Side-chain replacements in a minibinder against a DUF2795 domain-containing protein

The binder covers a largely helical surface of a DUF2795 domain-containing protein from Actinomycetes, where alanines and a tryptophan lie among acidic and other polar residues.

Target sequence: MIASWTSVQPFPHVRVELSIVTVTRIEIADAVEDAFDAPPASKEDLLAWATANSARVEVLETLGRLPDTSFRSLRELWAHLSGVPVGD

Starting binder, 65 residues: SNPNNFFLLSFTYSILYNIMKRAKGKGSKRTEKLIARFKEQFAKAGMAEEFEAMLASIKERIAQQ

Predicted structure:
Amino acid sequence: MIASWTSVQPFPHVRVELSIVTVTRIEIADAVEDAFDAPPASKEDLLAWATANSARVEVLETLGRLPDTSFRSLRELWAHLSGVPVGD
Amino acid sequence: SNPNNFFLLSFTYSILYNIMKRAKGKGSKRTEKLIARFKEQFAKAGMAEEFEAMLASIKERIAQQ
Repeated sequence: MIASWTSVQPFPHVRVELSIVTVTRIEIADAVEDAFDAPPASKEDLLAWATANSARVEVLETLGRLPDTSFRSLRELWAHLSGVPVGD
Repeated sequence: SNPNNFFLLSFTYSILYNIMKRAKGKGSKRTEKLIARFKEQFAKAGMAEEFEAMLASIKERIAQQ
């Protein structure tokens, strides 16, 4: 049972890059702010901009929870995303 | 060669088709900016030619309606 595993981790950085960080409202805003250059923005517009900005899958999943309607501003999103923290 | 790249291309086709169809006949700076952002992403992924072909296909499809 002795540690033959200690030298077998050639990829120590892979785990650090993903899924540690909770999705925040700041992260969502950064992903979709360009959609509001010409309001209103539909849910489809938000998903398009988040995708084009290479948002991680967790952001896309969070946006997927929005109702299929149009939004006049970033502020309107938060009523539908009450469980998402603001972030630091 | 990467199957995730083909899924991304297919997903992007659906997104851009719907957005560009909705913007048809109206100047849309936001839509042009979005296309440019996707073009940048696909170029970084080594898929610039595939993206341009996809865009041409979308434009032709919309024009036939």

All structures and outcomes here are computed rather than measured, and real binding may differ. The binder's first two helices face the target. Each step makes one or more replacements in the template, the best binder design so far.

1. The interface after R22->S + Q41->Y is predicted to be far less stable. In helix 1, R22 forms salt bridges with target E44 and D45 and a hydrogen bond to S42, none of which the short serine keeps. In helix 2, tyrosine only grazes target A52 and S54, where glutamine makes hydrogen bonds. Either loss could be responsible.

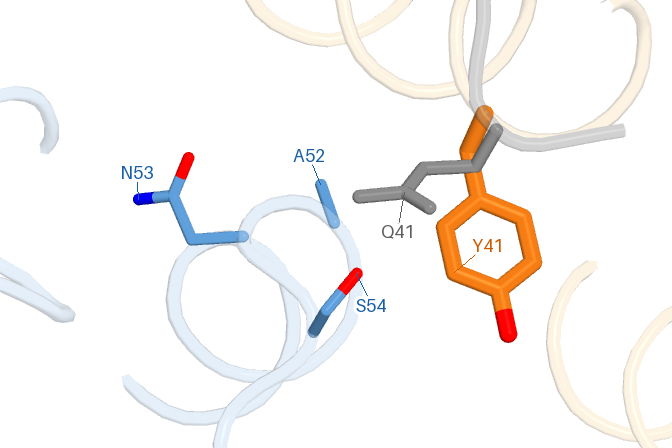
Q41->Y beside target A52, N53 and S54, with the old side chain gray, the new one orange and target residues blue. In every panel, a dashed line is a polar contact in that particular model; the discussion ignores those that don't recur across predictions.

2. L34->F is expected to give a far poorer binder than the template. The helix 2 leucine rests against target A48 and W49, whereas the phenylalanine variant cannot be placed reliably on the target. The space probably does not accommodate a rigid aromatic ring.

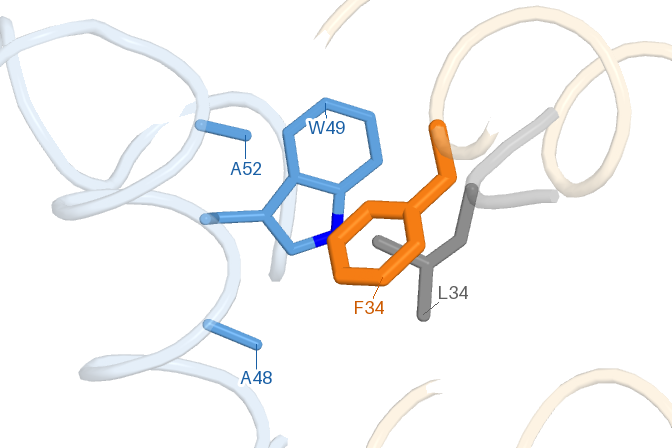
L34->F with target A48, W49 and A52.

3. Per the model, Q41->A probably boosts affinity, and the variant becomes the template. Alanine gives up the hydrogen bonds to target S54 and the A52 backbone. The binder shifts, bringing I15 against target L47 and F38 against target A48, while R30 loses its bond to the backbone of target A35. A small side chain may permit nonpolar packing that outweighs those bonds.

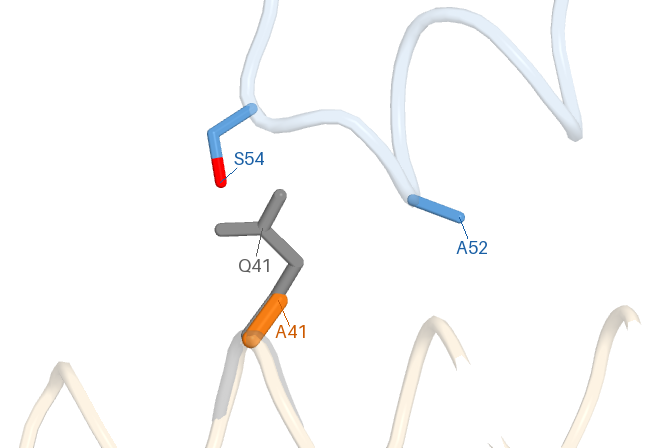
Q41->A with target A52 and S54, the old binder superimposed on the new pose.

4. The modelled interface after F6->L + K33->N is about as stable as before, and the template stands. Binder position 6 has no lasting contact in either form. K33 forms salt bridges with target D34 and D37 and lies against W49, which asparagine merely brushes in a shifted pose. These bridges therefore appear dispensable.

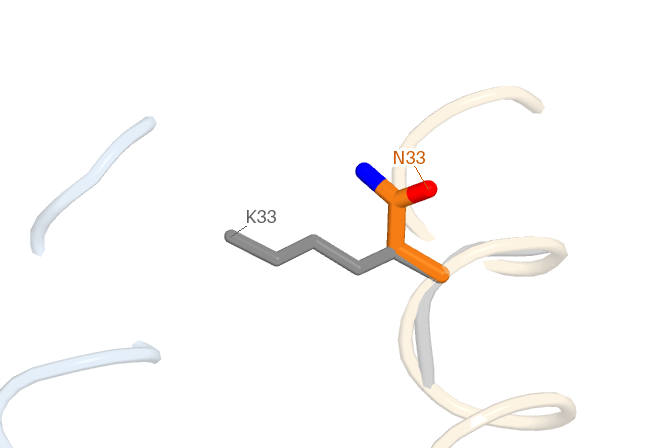
K33->N, the old binder superimposed on the new pose.

5. R30->K + E50->I + E60->R is predicted to bind on par with the template, which is retained. Like arginine, lysine lies against target A38 and hydrogen-bonds to its backbone. It adds a bond to the backbone of target P40 and a salt bridge with D45, but the binder shifts and R37 loses its bridge to target D34, perhaps offsetting the gain. Binder positions 50 and 60, in helix 3, stay out of the interface.

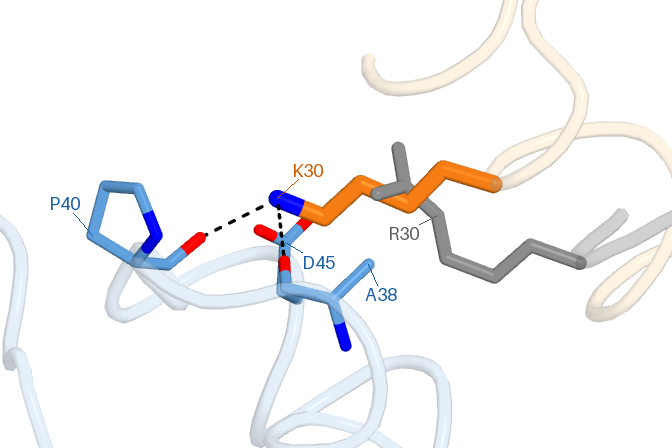
R30->K with target A38, P40 and D45.

6. Per the model, K33->Y + E50->K probably lowers affinity sharply. Tyrosine keeps the contact with target W49 but not the salt bridges, and position 50 remains uninvolved. As the pose changes, binder R37 leaves target W49 and R30 bonds to the backbone of target D34. Since asparagine at 33 is tolerated, the ring's bulk is a likelier cause than the lost charge.

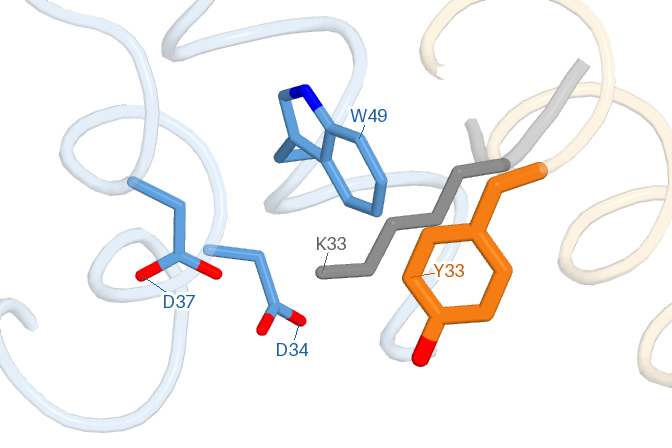
K33->Y with target D34, D37 and W49.

7. The interface after F6->Y + K33->Y is computed to be far less stable. Position 6 still lacks a lasting contact, and Y33 again keeps only target W49. Binder R30 again reaches the backbone of target D34, while R37 parts from both target W49 and A52. A second large loss with a different companion replacement points to Y33, although it is never tested alone.

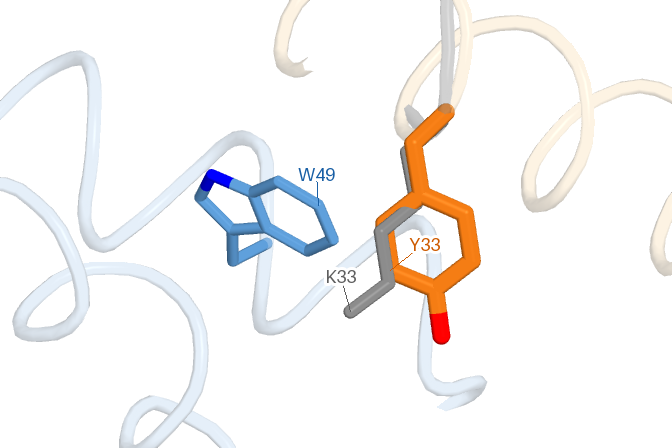
K33->Y with target W49, the old binder superimposed on the new pose.

8. K44->R is expected to bind much like the template and is not adopted at this step. The helix 2 lysine has no persistent partner, and arginine only skims target S54 in a shifted pose. The position seems too peripheral for this exchange of positive side chains to matter.

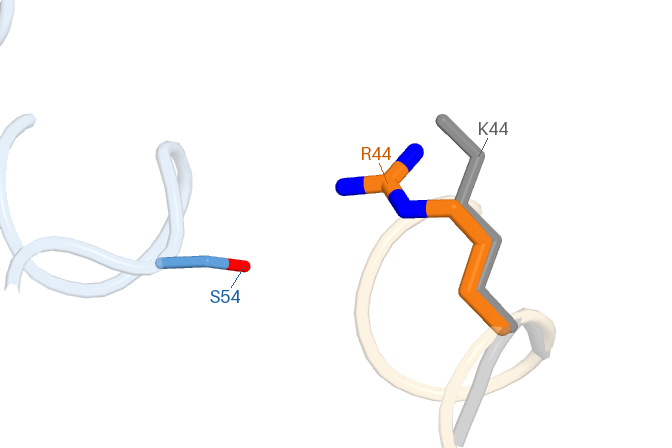
K44->R with target S54, the old binder superimposed on the new pose.

9. Per the model, R37->K probably leaves affinity about the same, so the template stays. Lysine lies along target W49, A52 and N53, but lacks arginine's salt bridge to D34 and hydrogen bond to N53. Binder R30 gains contacts with target A35 and W49, which may compensate.

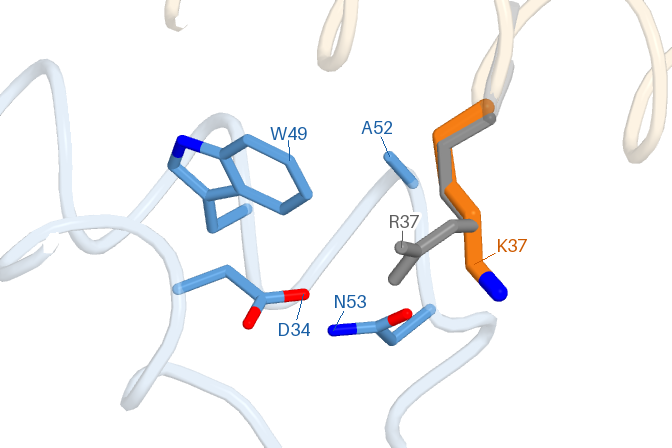
R37->K with target D34, W49, A52 and N53.

10. The predicted interface after L8->M + R37->Y is far less stable, with no dependable binding arrangement. In the template, L8 hardly reaches target T51, whereas R37 engages target D34, W49, A52 and N53. Tyrosine is thus the likelier cause, as it lacks the charge and flexibility that arginine and lysine share.

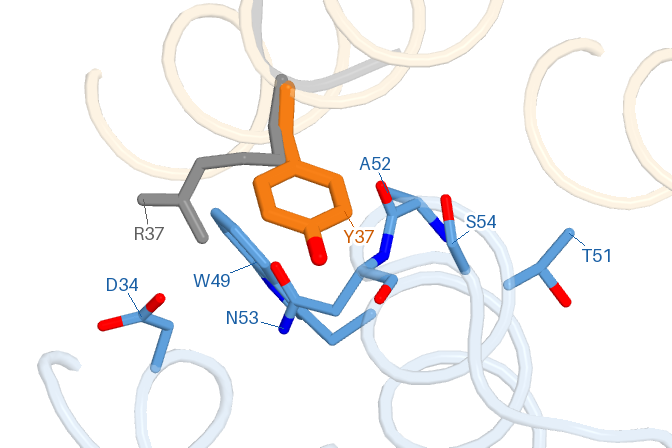
R37->Y with target D34, W49, A52 and N53, the variant superimposed on the earlier pose.

11. F7->A + G27->L + R30->H is predicted to give a better binder, and all three replacements are carried forward. Where the template's R30 holds only target A38, histidine sits against target A35, A38 and W49 and hydrogen-bonds to the D34 backbone. In the shifted pose, binder A7 gains a contact with target Q9 and R37 leaves target W49, while loop position 27 stays uninvolved. Histidine's combination of packing and bonding may help, but its share cannot be isolated.

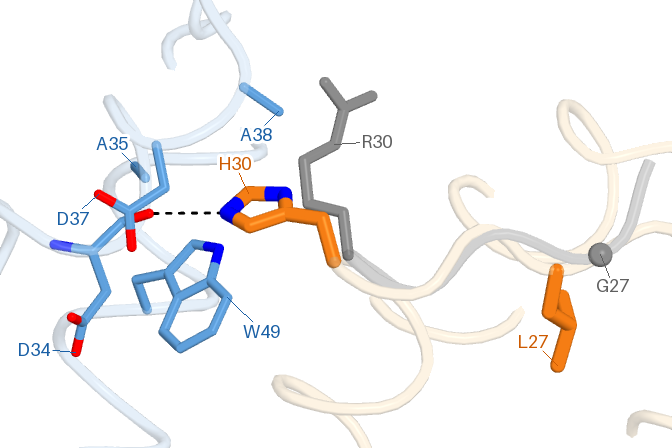
R30->H + G27->L with target D34, A35, D37, A38 and W49, the old binder superimposed on the new pose.

12. Per the model, F38->L + K44->R probably raises affinity, giving a new template. Leucine keeps phenylalanine's contacts with target T51 and A52 but drops target F11 and A48, and R44 only brushes target A52 and S54. The binder's own F11 moves from target T51 to L47, R22 gains a hydrogen bond to target S42, and K33 loses both salt bridges. Because K44->R alone is neutral on an earlier template, the smaller leucine is the likelier contributor, perhaps by letting helix 1 settle.

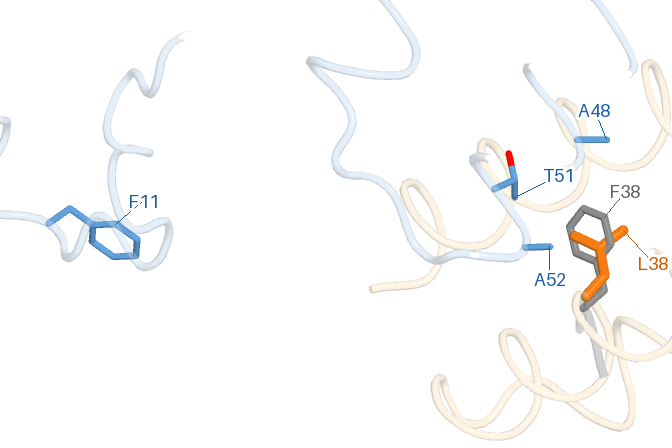
F38->L with target F11, A48, T51 and A52.

13. The interface after I15->E + L38->Q is expected to be far less stable, and no reliable pose emerges. In the template, I15 covers target L47 and A48, and L38 covers target T51 and A52. Burying polar groups here is probably costly, and the glutamate may also be repelled by target E44 and D45.

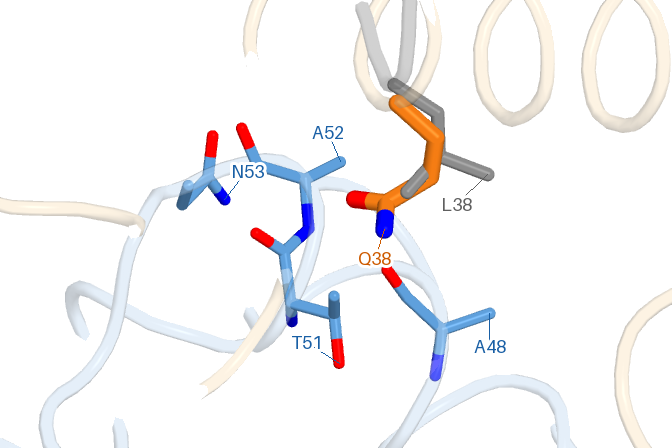
L38->Q with target A48, T51, A52 and N53, the variant superimposed on the earlier pose.

14. I15->F + L38->I is modelled as a far poorer binder than the template. Phenylalanine keeps target A48 but trades L47 for the acidic E44 and D45, while isoleucine keeps target A52 and loses T51. The displaced binder gains packing through F11 and A41, yet N18 releases target E44 and R22 releases target S42. Shape appears to matter as well as hydrophobicity.

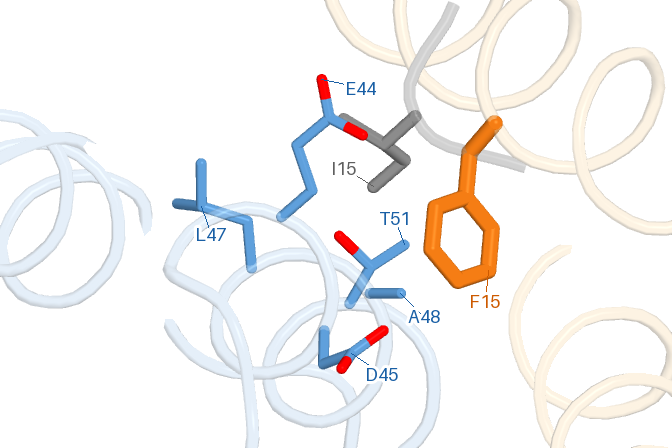
I15->F with target E44, D45, L47, A48 and T51.

15. Per the model, H30->M + L34->M probably lowers affinity. M34 preserves leucine's contacts with target A48 and W49. M30 keeps histidine's packing and adds target D37, but cannot donate the hydrogen bond to the D34 backbone. Binder I15 and I19 now touch target E44, while N18 loses its hold on it. The added packing apparently does not repay the lost hydrogen bonds.

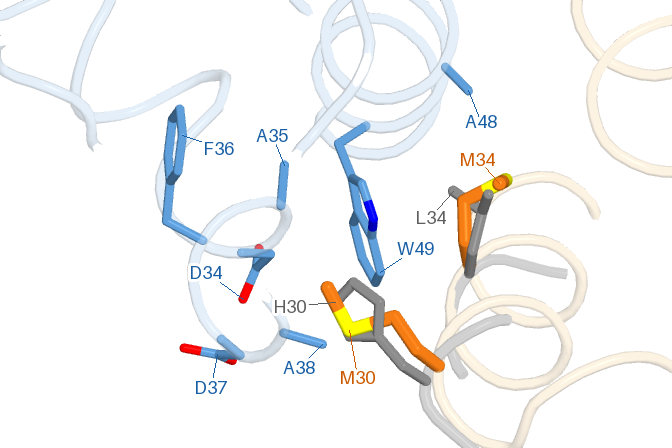
H30->M + L34->M with target D34, A35, D37, A38, A48 and W49.

16. The computed interface after F11->L + T12->D + H30->I is less stable. Binder position 11 moves from target L47 to T51, and position 12 loses its faint contact with T51. Like methionine, I30 packs without bonding to the backbone of target D34. Binder K33 regains a salt bridge to that aspartate, but I15 abandons target L47 and A48 for E44, against which binder N18 no longer packs. Changes in either helix could explain the decline.

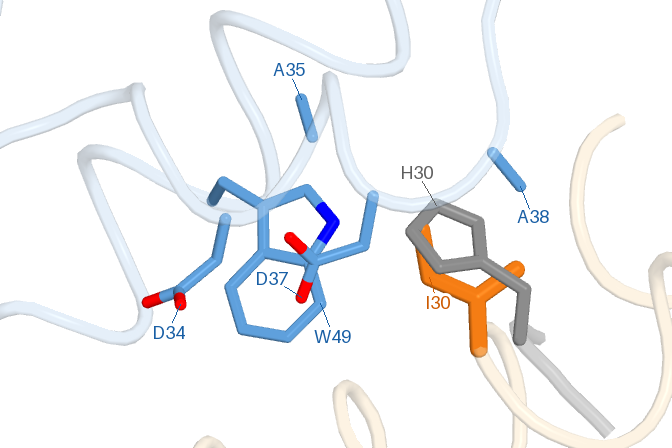
H30->I with target D34, A35, D37, A38 and W49.

The best design is the template from step 12, which carries F7->A + G27->L + R30->H + F38->L + Q41->A + K44->R. Its interface is confidently modelled, and it is predicted to bind far better than the starting design.

Final sequence: SNPNNFALLSFTYSILYNIMKRAKGKLSKHTEKLIARLKEAFARAGMAEEFEAMLASIKERIAQQ

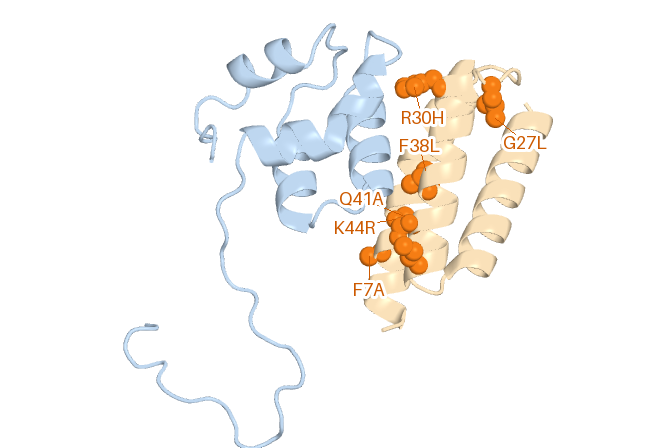
The final complex, with the target pale blue, the binder pale orange and side chains that differ from the start shown as orange spheres.

For this target, the predictions favor a nonpolar core of closely fitted side chains. Binder F11, I15, L34 and L38 cover target L47, A48, W49, T51 and A52, with medium aliphatic residues preferred at 15, 34 and 38 and a small alanine nearby at 41.

Around that core, they favor polar anchors: binder N18 against target E44, R22 against target S42 and D45, and a residue at 30, such as histidine, that both packs and donates a hydrogen bond to the target backbone. A long, positive side chain suits binder position 37, whereas the salt bridges from 33 and 37 appear optional.

The predictions disfavor phenylalanine at binder position 34. On the less direct evidence of combined replacements, they also disfavor aromatic rings at 15, 33, 37 and 41, polar residues at 15 and 38, a short neutral residue at 22, and purely nonpolar side chains at 30.